The target was a bacterial TerB family tellurite resistance protein.

Target sequence: MKTGIANKKIEKIIALVEKEGVLAESLVQELTELRELALKEEDPLLAKVTRLSFEYLTENEAYDVQALWEEDEEGGEFPLEIDDKENLLNLLNLMLKSDHKINREEIKDYRTALKEELY

Starting antibody Fv, numbered sequentially along each chain: VH: QVQLQQSGPRLVRPSQTLSLTCAISGDSISKDRRLWSWIRQSPSRGLEWLGRTLHRSPDFNDYAVSVKSRITVNPDTSRNQFTLQLNSVTPEDTALYYCAREAYRRLIRTFHLDYWGQGTLVTVSS VL: QSALTQPASVSGSPGQSITISCTGTSSDIGYSDSVSWYQQHPDKAPKVLLYEVSKRASGVSSRFSGSKSGNTASLTISGLQAEDQADYHCSSVNDNLRFVFGGGTKLTVL

Folding the sequences together gives this model.
């Protein structure tokens, strides 16, 4: 993200998830606070993906949303298998450098996948 | 088999625009997650990455700092190709130009250039 | 100036092993998992040999191996053959997710 406060919050959440996984007791609250920082930066993509993420966690007690796809040699797409912890950590690491063009496209993939699962 | 076929003029005058085209066979420019690059090679600078395009993001504009004020890279879905435009060229832009496909492994976030075009030598001269 | 530093030339006799170094900053290569090596014969396009530091591209001989330690990547060619005579380019992907290249190394087989 753009501000040091937001990036420190992301690093705190990364440490929480690394230590306690996606069922960490304070995770939904921490993501709620991160969303407020995304709103302050006027970043609707990050505000939406953080909201969809804590809604997904609350509803599913998991973070198995299928946001990562790989292409085989014949051009077919297949879902990547990733555990819940690594899946959420991947999104959080993308958000640390959310102004990178490629990272922003990857975050849009999370938004799309979460939206399809929740609605 | 993925193949990249380049075309465009080989001689460009200073201050004009260099325009090159890369036609794709065995793959599609329309793939949402596929990245496509331009690279150039000169004796003085070696290989130099110029920029990339992503079909689903028309305002992507991911370009090398050295050329970002003068370069445009665009997909053309109707012809399954992508283009390079470099404005206001000087003799320092004389180089062998390559297009390439990026291979991106999303889980480990690694990139390399797995298929290259044949190269187009562009001379910038009066 | 190239972001990555390679020796300008290296030579070896058939059957020998040679190593080509590629050095840069932490942001250009040290933190990168995207180190690649490209072989380029005269009048040909570059062709990927290694990617992800040490993975061989399809059809590439096991005589080619790669490694990285700190800010330096290395390409090793064992059992040197006449057809290995070419230019060798290292590349990496930096903190901004953009490709950077070395200046290239001309390998001469004596």

All structures and binding effects described here were computed, not measured.

Round 1 tried heavy Arg34→His, and predicted affinity diminished versus the starting design. In CDR-H1, the arginine had rested against target Glu71 and formed a salt bridge with it. Histidine still touched the glutamate and hydrogen-bonded to it, but it is mostly uncharged at neutral pH and was probably a poorer partner for a carboxylate. The salt bridge from heavy Arg33 to target Asp109 also disappeared, as did the backbone hydrogen bond from heavy Phe60 to target Lys101. The starting sequence remained the working design.

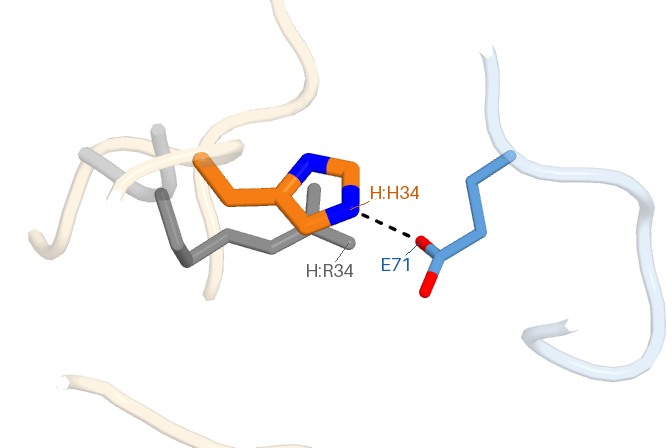
Heavy Arg34→His beside target Glu71, with the old side chain in gray, the new one in orange and the target residue in blue. Throughout, dashed lines are the polar contacts of just the one model drawn; a bond that most other predictions lack is treated as absent in the text.

In round 2, heavy Phe111→Arg was predicted to be strongly unfavorable for binding. This CDR-H3 phenylalanine had packed against target Ile102, a hydrophobic residue contacted by both antibody chains. With arginine, the model gave no reliable bound arrangement, so no new contacts could be read. A plausible explanation was the cost of putting a charge against a nonpolar surface. Phenylalanine stayed.

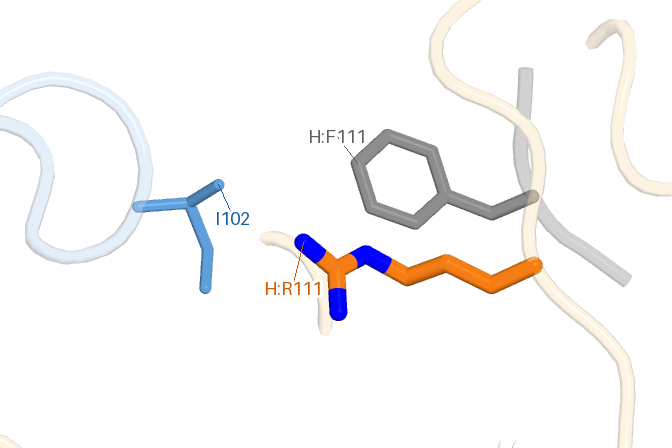
Heavy Phe111→Arg, shown with target Ile102.

The modelled effect of heavy Leu54→Glu in round 3, judged against the working design, was a reduction in binding. The CDR-H2 leucine had lain against target Glu105, and its replacement brought a second negative charge close to that residue, probably causing repulsion. Nearby, heavy Arg56 lost its hydrogen bond to the backbone of target Glu105, and heavy Phe60 lost its backbone bond to target Lys101. The change was dropped.

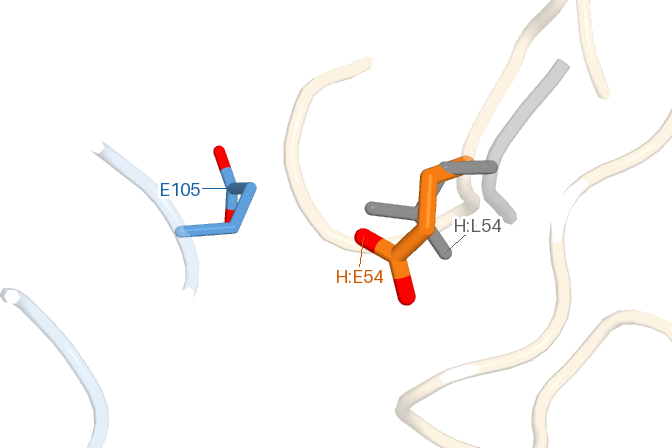
Heavy Leu54→Glu, shown with target Glu105.

Round 4 introduced heavy Arg109→Val, and predicted affinity fell far below that of the working design. The arginine had reached from CDR-H3 to hydrogen-bond with target Asn103. Valine is short, branched and unable to form a side-chain hydrogen bond, which may have mattered, but the variant's placement was too uncertain to confirm this. The working design was unchanged.

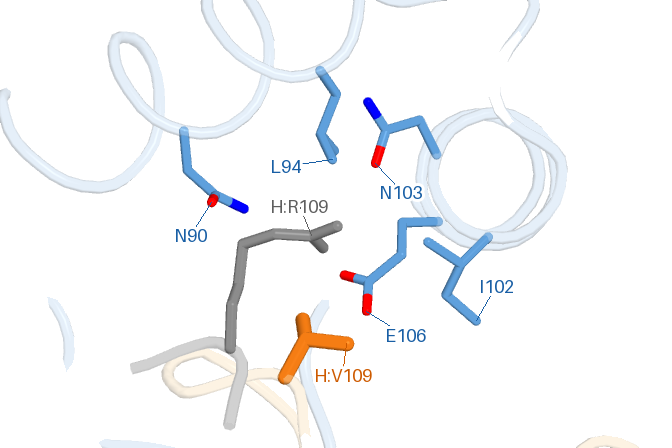
Heavy Arg109→Val amid target Asn90, Leu94, Ile102, Asn103 and Glu106.

Heavy Arg56→Tyr, in round 5, was computed to be unfavorable for binding. From CDR-H2, the arginine had formed salt bridges with target Glu105 and Asp109, a helical turn apart, and hydrogen-bonded to the backbone of the glutamate. Tyrosine only grazed target Glu105, and the backbone bond from heavy Phe60 to target Lys101 was lost again. A neutral ring seemed a poor substitute for a flexible cation on this acidic face, and arginine was kept.

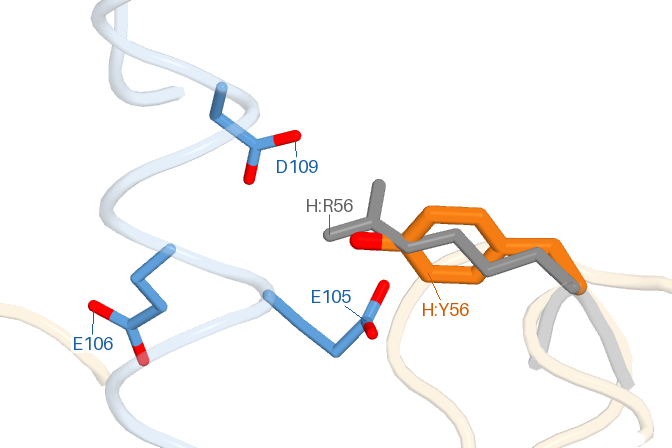
Heavy Arg56→Tyr, shown with target Glu105, Glu106 and Asp109.

The predicted effect of light Leu97→Tyr in round 6 was an improvement in binding over the working design. The CDR-L3 leucine had contacted only target Ile102. Tyrosine kept that contact, extended across target His100 and Asn103, and hydrogen-bonded to the asparagine. A broad ring with a polar tip probably suited this border between nonpolar and polar surface.

CDR-H3 contacts shifted too. Heavy Leu107 now met target Asn90, heavy Arg109 moved its hydrogen bond from target Asn103 to Asn90, and heavy Arg106 lost its salt bridge with target Asp109. Light Tyr97 entered the working design.

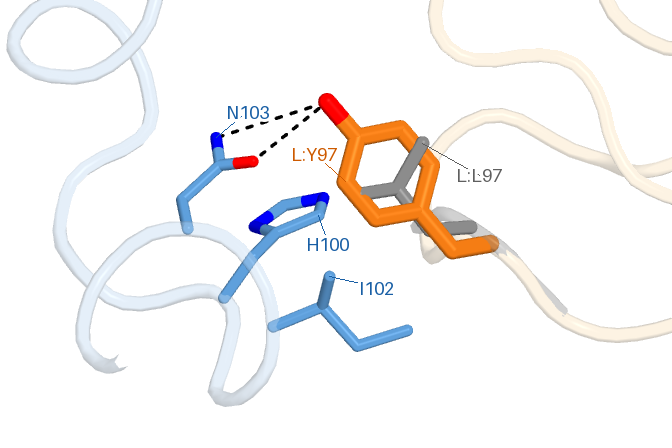
Light Leu97→Tyr, shown with target His100, Ile102 and Asn103.

Round 7 tried heavy Arg34→Lys, and predicted affinity declined relative to the working design. Lysine preserved the positive charge, yet it scarcely met target Glu71, with which arginine had formed a salt bridge. Among other shifts, heavy Arg109 lost contacts with target Leu94 and Glu106. Together with the histidine result, this suggested that the position needed the reach and shape of arginine's guanidinium group as well as its charge. Arginine stayed.

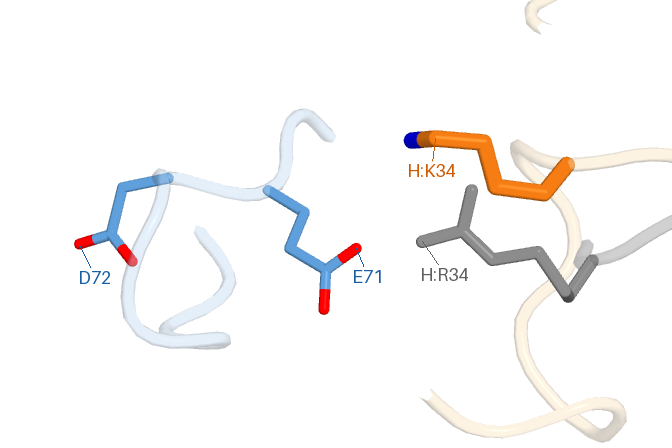
Heavy Arg34→Lys, shown with target Glu71 and Asp72.

In round 8, heavy Arg33→Ser was unfavorable for modelled binding. This CDR-H1 arginine had leaned on target Trp69 while pairing with target Glu77 and Asp109. Serine instead contacted and hydrogen-bonded to target Glu71, and the CDR-H2 contacts with target Glu105 and Lys101 thinned. The small polar group apparently could not replace a long side chain that served both an aromatic ring and nearby acids. The change was discarded.

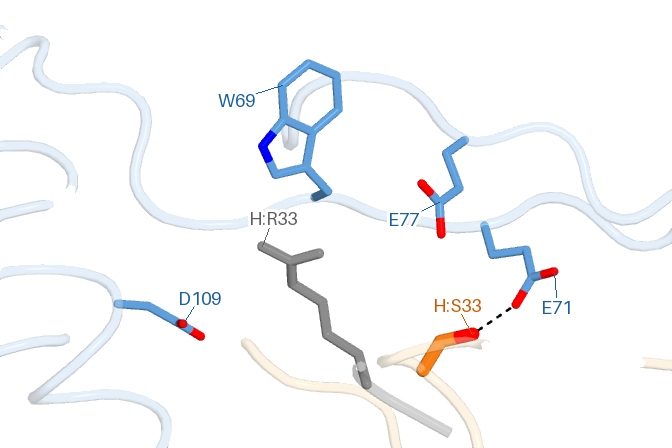
Heavy Arg33→Ser amid target Trp69, Glu71, Glu77 and Asp109.

Judged against the working design, the predicted effect of heavy Arg106→Tyr on binding in round 9 was about neutral. By then, this CDR-H3 arginine only brushed target Trp69 and Glu106. Tyrosine packed against both and against target Leu68, but heavy Arg33 lost its salt bridge with target Glu77. The local gain may have been offset by that loss in another loop, and the change was not adopted.

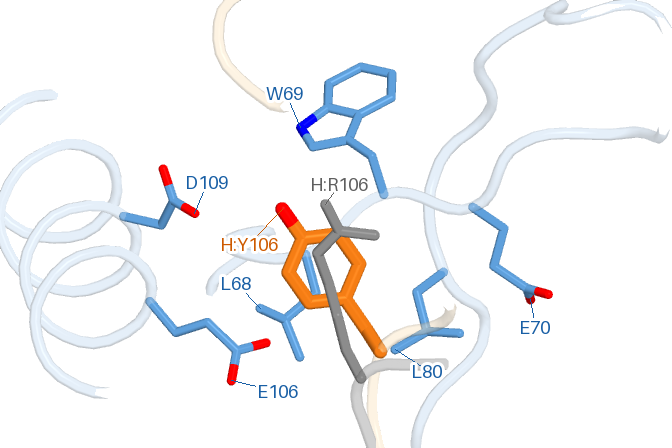
Heavy Arg106→Tyr amid target Leu68, Trp69, Glu70, Leu80, Glu106 and Asp109.

Round 10 introduced heavy Arg106→Pro, and predicted affinity improved over the working design. Proline made only glancing contact with target Leu68, Trp69 and Glu106, so its own contacts did not explain the result. Neighboring heavy Leu107 gained packing against target Glu86, while heavy Arg52 lost its contact with target Ile102. Because proline restricts the backbone, it may have held CDR-H3 in a useful shape that neither arginine nor tyrosine enforced. It was carried forward alongside light Tyr97.

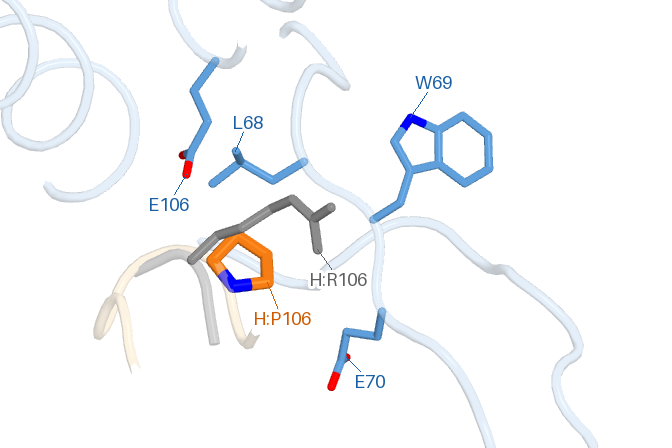
Heavy Arg106→Pro, shown with target Leu68, Trp69, Glu70 and Glu106.

Heavy Phe60→Gln, in round 11, was predicted to be unfavorable for binding. The CDR-H2 ring had covered target Lys101 and Ile102, whereas glutamine hardly reached the lysine. Packing was also lost between heavy Leu54 and target Glu105, and between light Asn96 and target His100. Much of a lysine side chain is hydrocarbon, so this patch probably suited an aromatic ring better than an amide. Phenylalanine was retained.

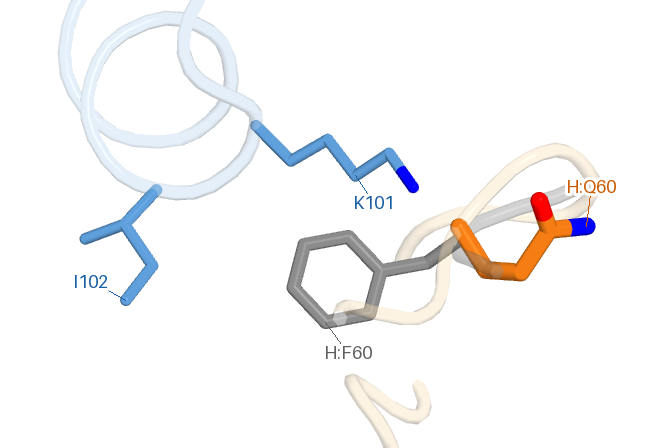
Heavy Phe60→Gln, shown with target Lys101 and Ile102.

In round 12, the computed effect of heavy Ala103→Ser on binding was roughly neutral against the working design. Neither residue at this CDR-H3 position made a persistent target contact, so the added hydroxyl apparently had little to offer. The backbone hydrogen bond from light Asp95 to target His100 disappeared without a clear net cost. Alanine stayed.

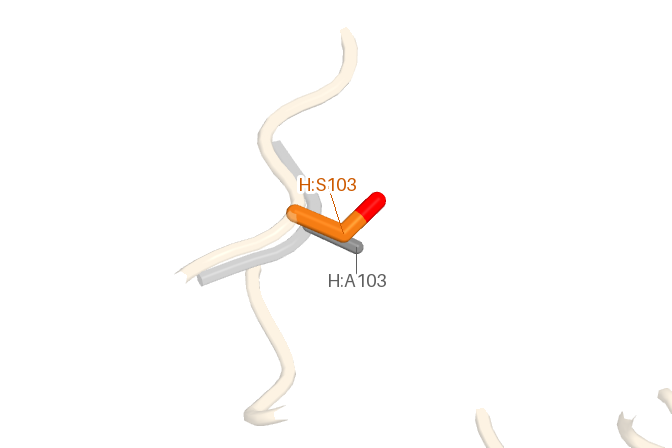
Heavy Ala103→Ser, with no target residue near enough to be drawn.

Round 13 tried heavy Arg109→Gln, and predicted affinity rose above that of the working design. Arginine had been hydrogen-bonding to target Asn90 and resting against target Leu94. Glutamine exchanged those contacts for a hydrogen bond to target Asn103, this position's original partner. Set beside valine, the result suggested that a polar group with enough reach mattered more than positive charge, although valine had been tested in an earlier background. Glutamine joined the working design.

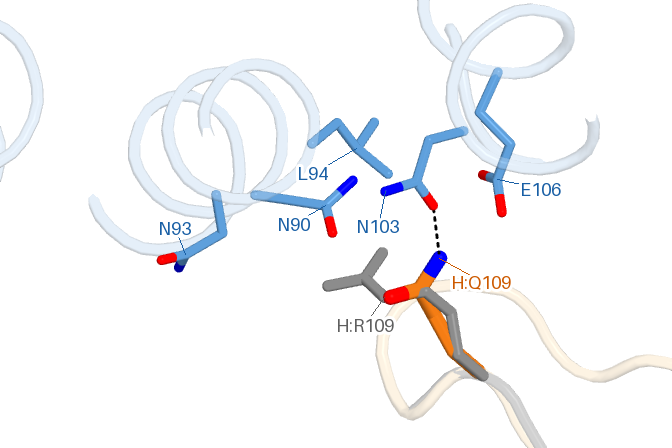
Heavy Arg109→Gln amid target Asn90, Asn93, Leu94, Asn103 and Glu106.

In round 14, light Asp95→Ser was approximately neutral for predicted binding. This CDR-L3 position hydrogen-bonded to target His100 through its backbone both before and after, which probably explained the tolerance. Elsewhere, light Tyr31 gained a hydrogen bond to target Lys97, and heavy Lys31 lost one to the backbone of target Gly75. Aspartate was kept.

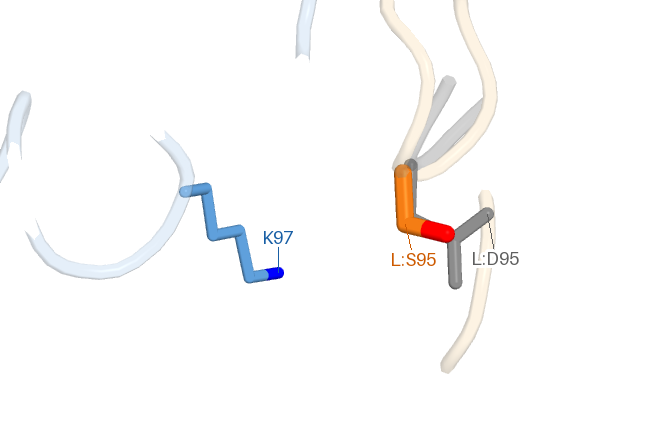
Light Asp95→Ser, shown with target Lys97.

The best design overall combined light Leu97→Tyr, heavy Arg106→Pro and heavy Arg109→Gln. Its predicted binding was far better than that of the start, and its interface was modelled with confidence.

Final sequence: VH: QVQLQQSGPRLVRPSQTLSLTCAISGDSISKDRRLWSWIRQSPSRGLEWLGRTLHRSPDFNDYAVSVKSRITVNPDTSRNQFTLQLNSVTPEDTALYYCAREAYRPLIQTFHLDYWGQGTLVTVSS VL: QSALTQPASVSGSPGQSITISCTGTSSDIGYSDSVSWYQQHPDKAPKVLLYEVSKRASGVSSRFSGSKSGNTASLTISGLQAEDQADYHCSSVNDNYRFVFGGGTKLTVL

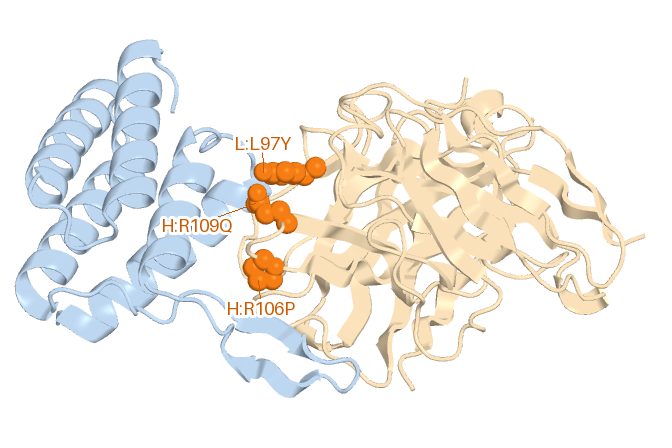
The whole final complex, with the target in pale blue, the binder in pale orange and the side chains that differ from the start as orange spheres.

Against this target, the predictions favored a nonpolar core around target Ile102, supplied by heavy Leu35, Phe60, Tyr104 and Phe111 and by light Tyr97. Beside that core, they favored neutral hydrogen-bonding partners for target Asn103, namely tyrosine at light 97 and glutamine at heavy 109. Among the residues tried, the acidic patches were best served by arginines, with heavy Arg33 facing target Glu77, heavy Arg34 facing target Glu71, and heavy Arg56 facing target Glu105 and Asp109. Proline was preferred at heavy 106, next to heavy Leu107 and its packing against target Leu80, Ile82, Glu86 and Asn90.

The predictions argued against replacing those arginines, even with lysine at heavy 34. They also disfavored trading the core phenylalanines for polar or charged residues, placing an acid at heavy 54 beside target Glu105, and putting a short nonpolar side chain at heavy 109.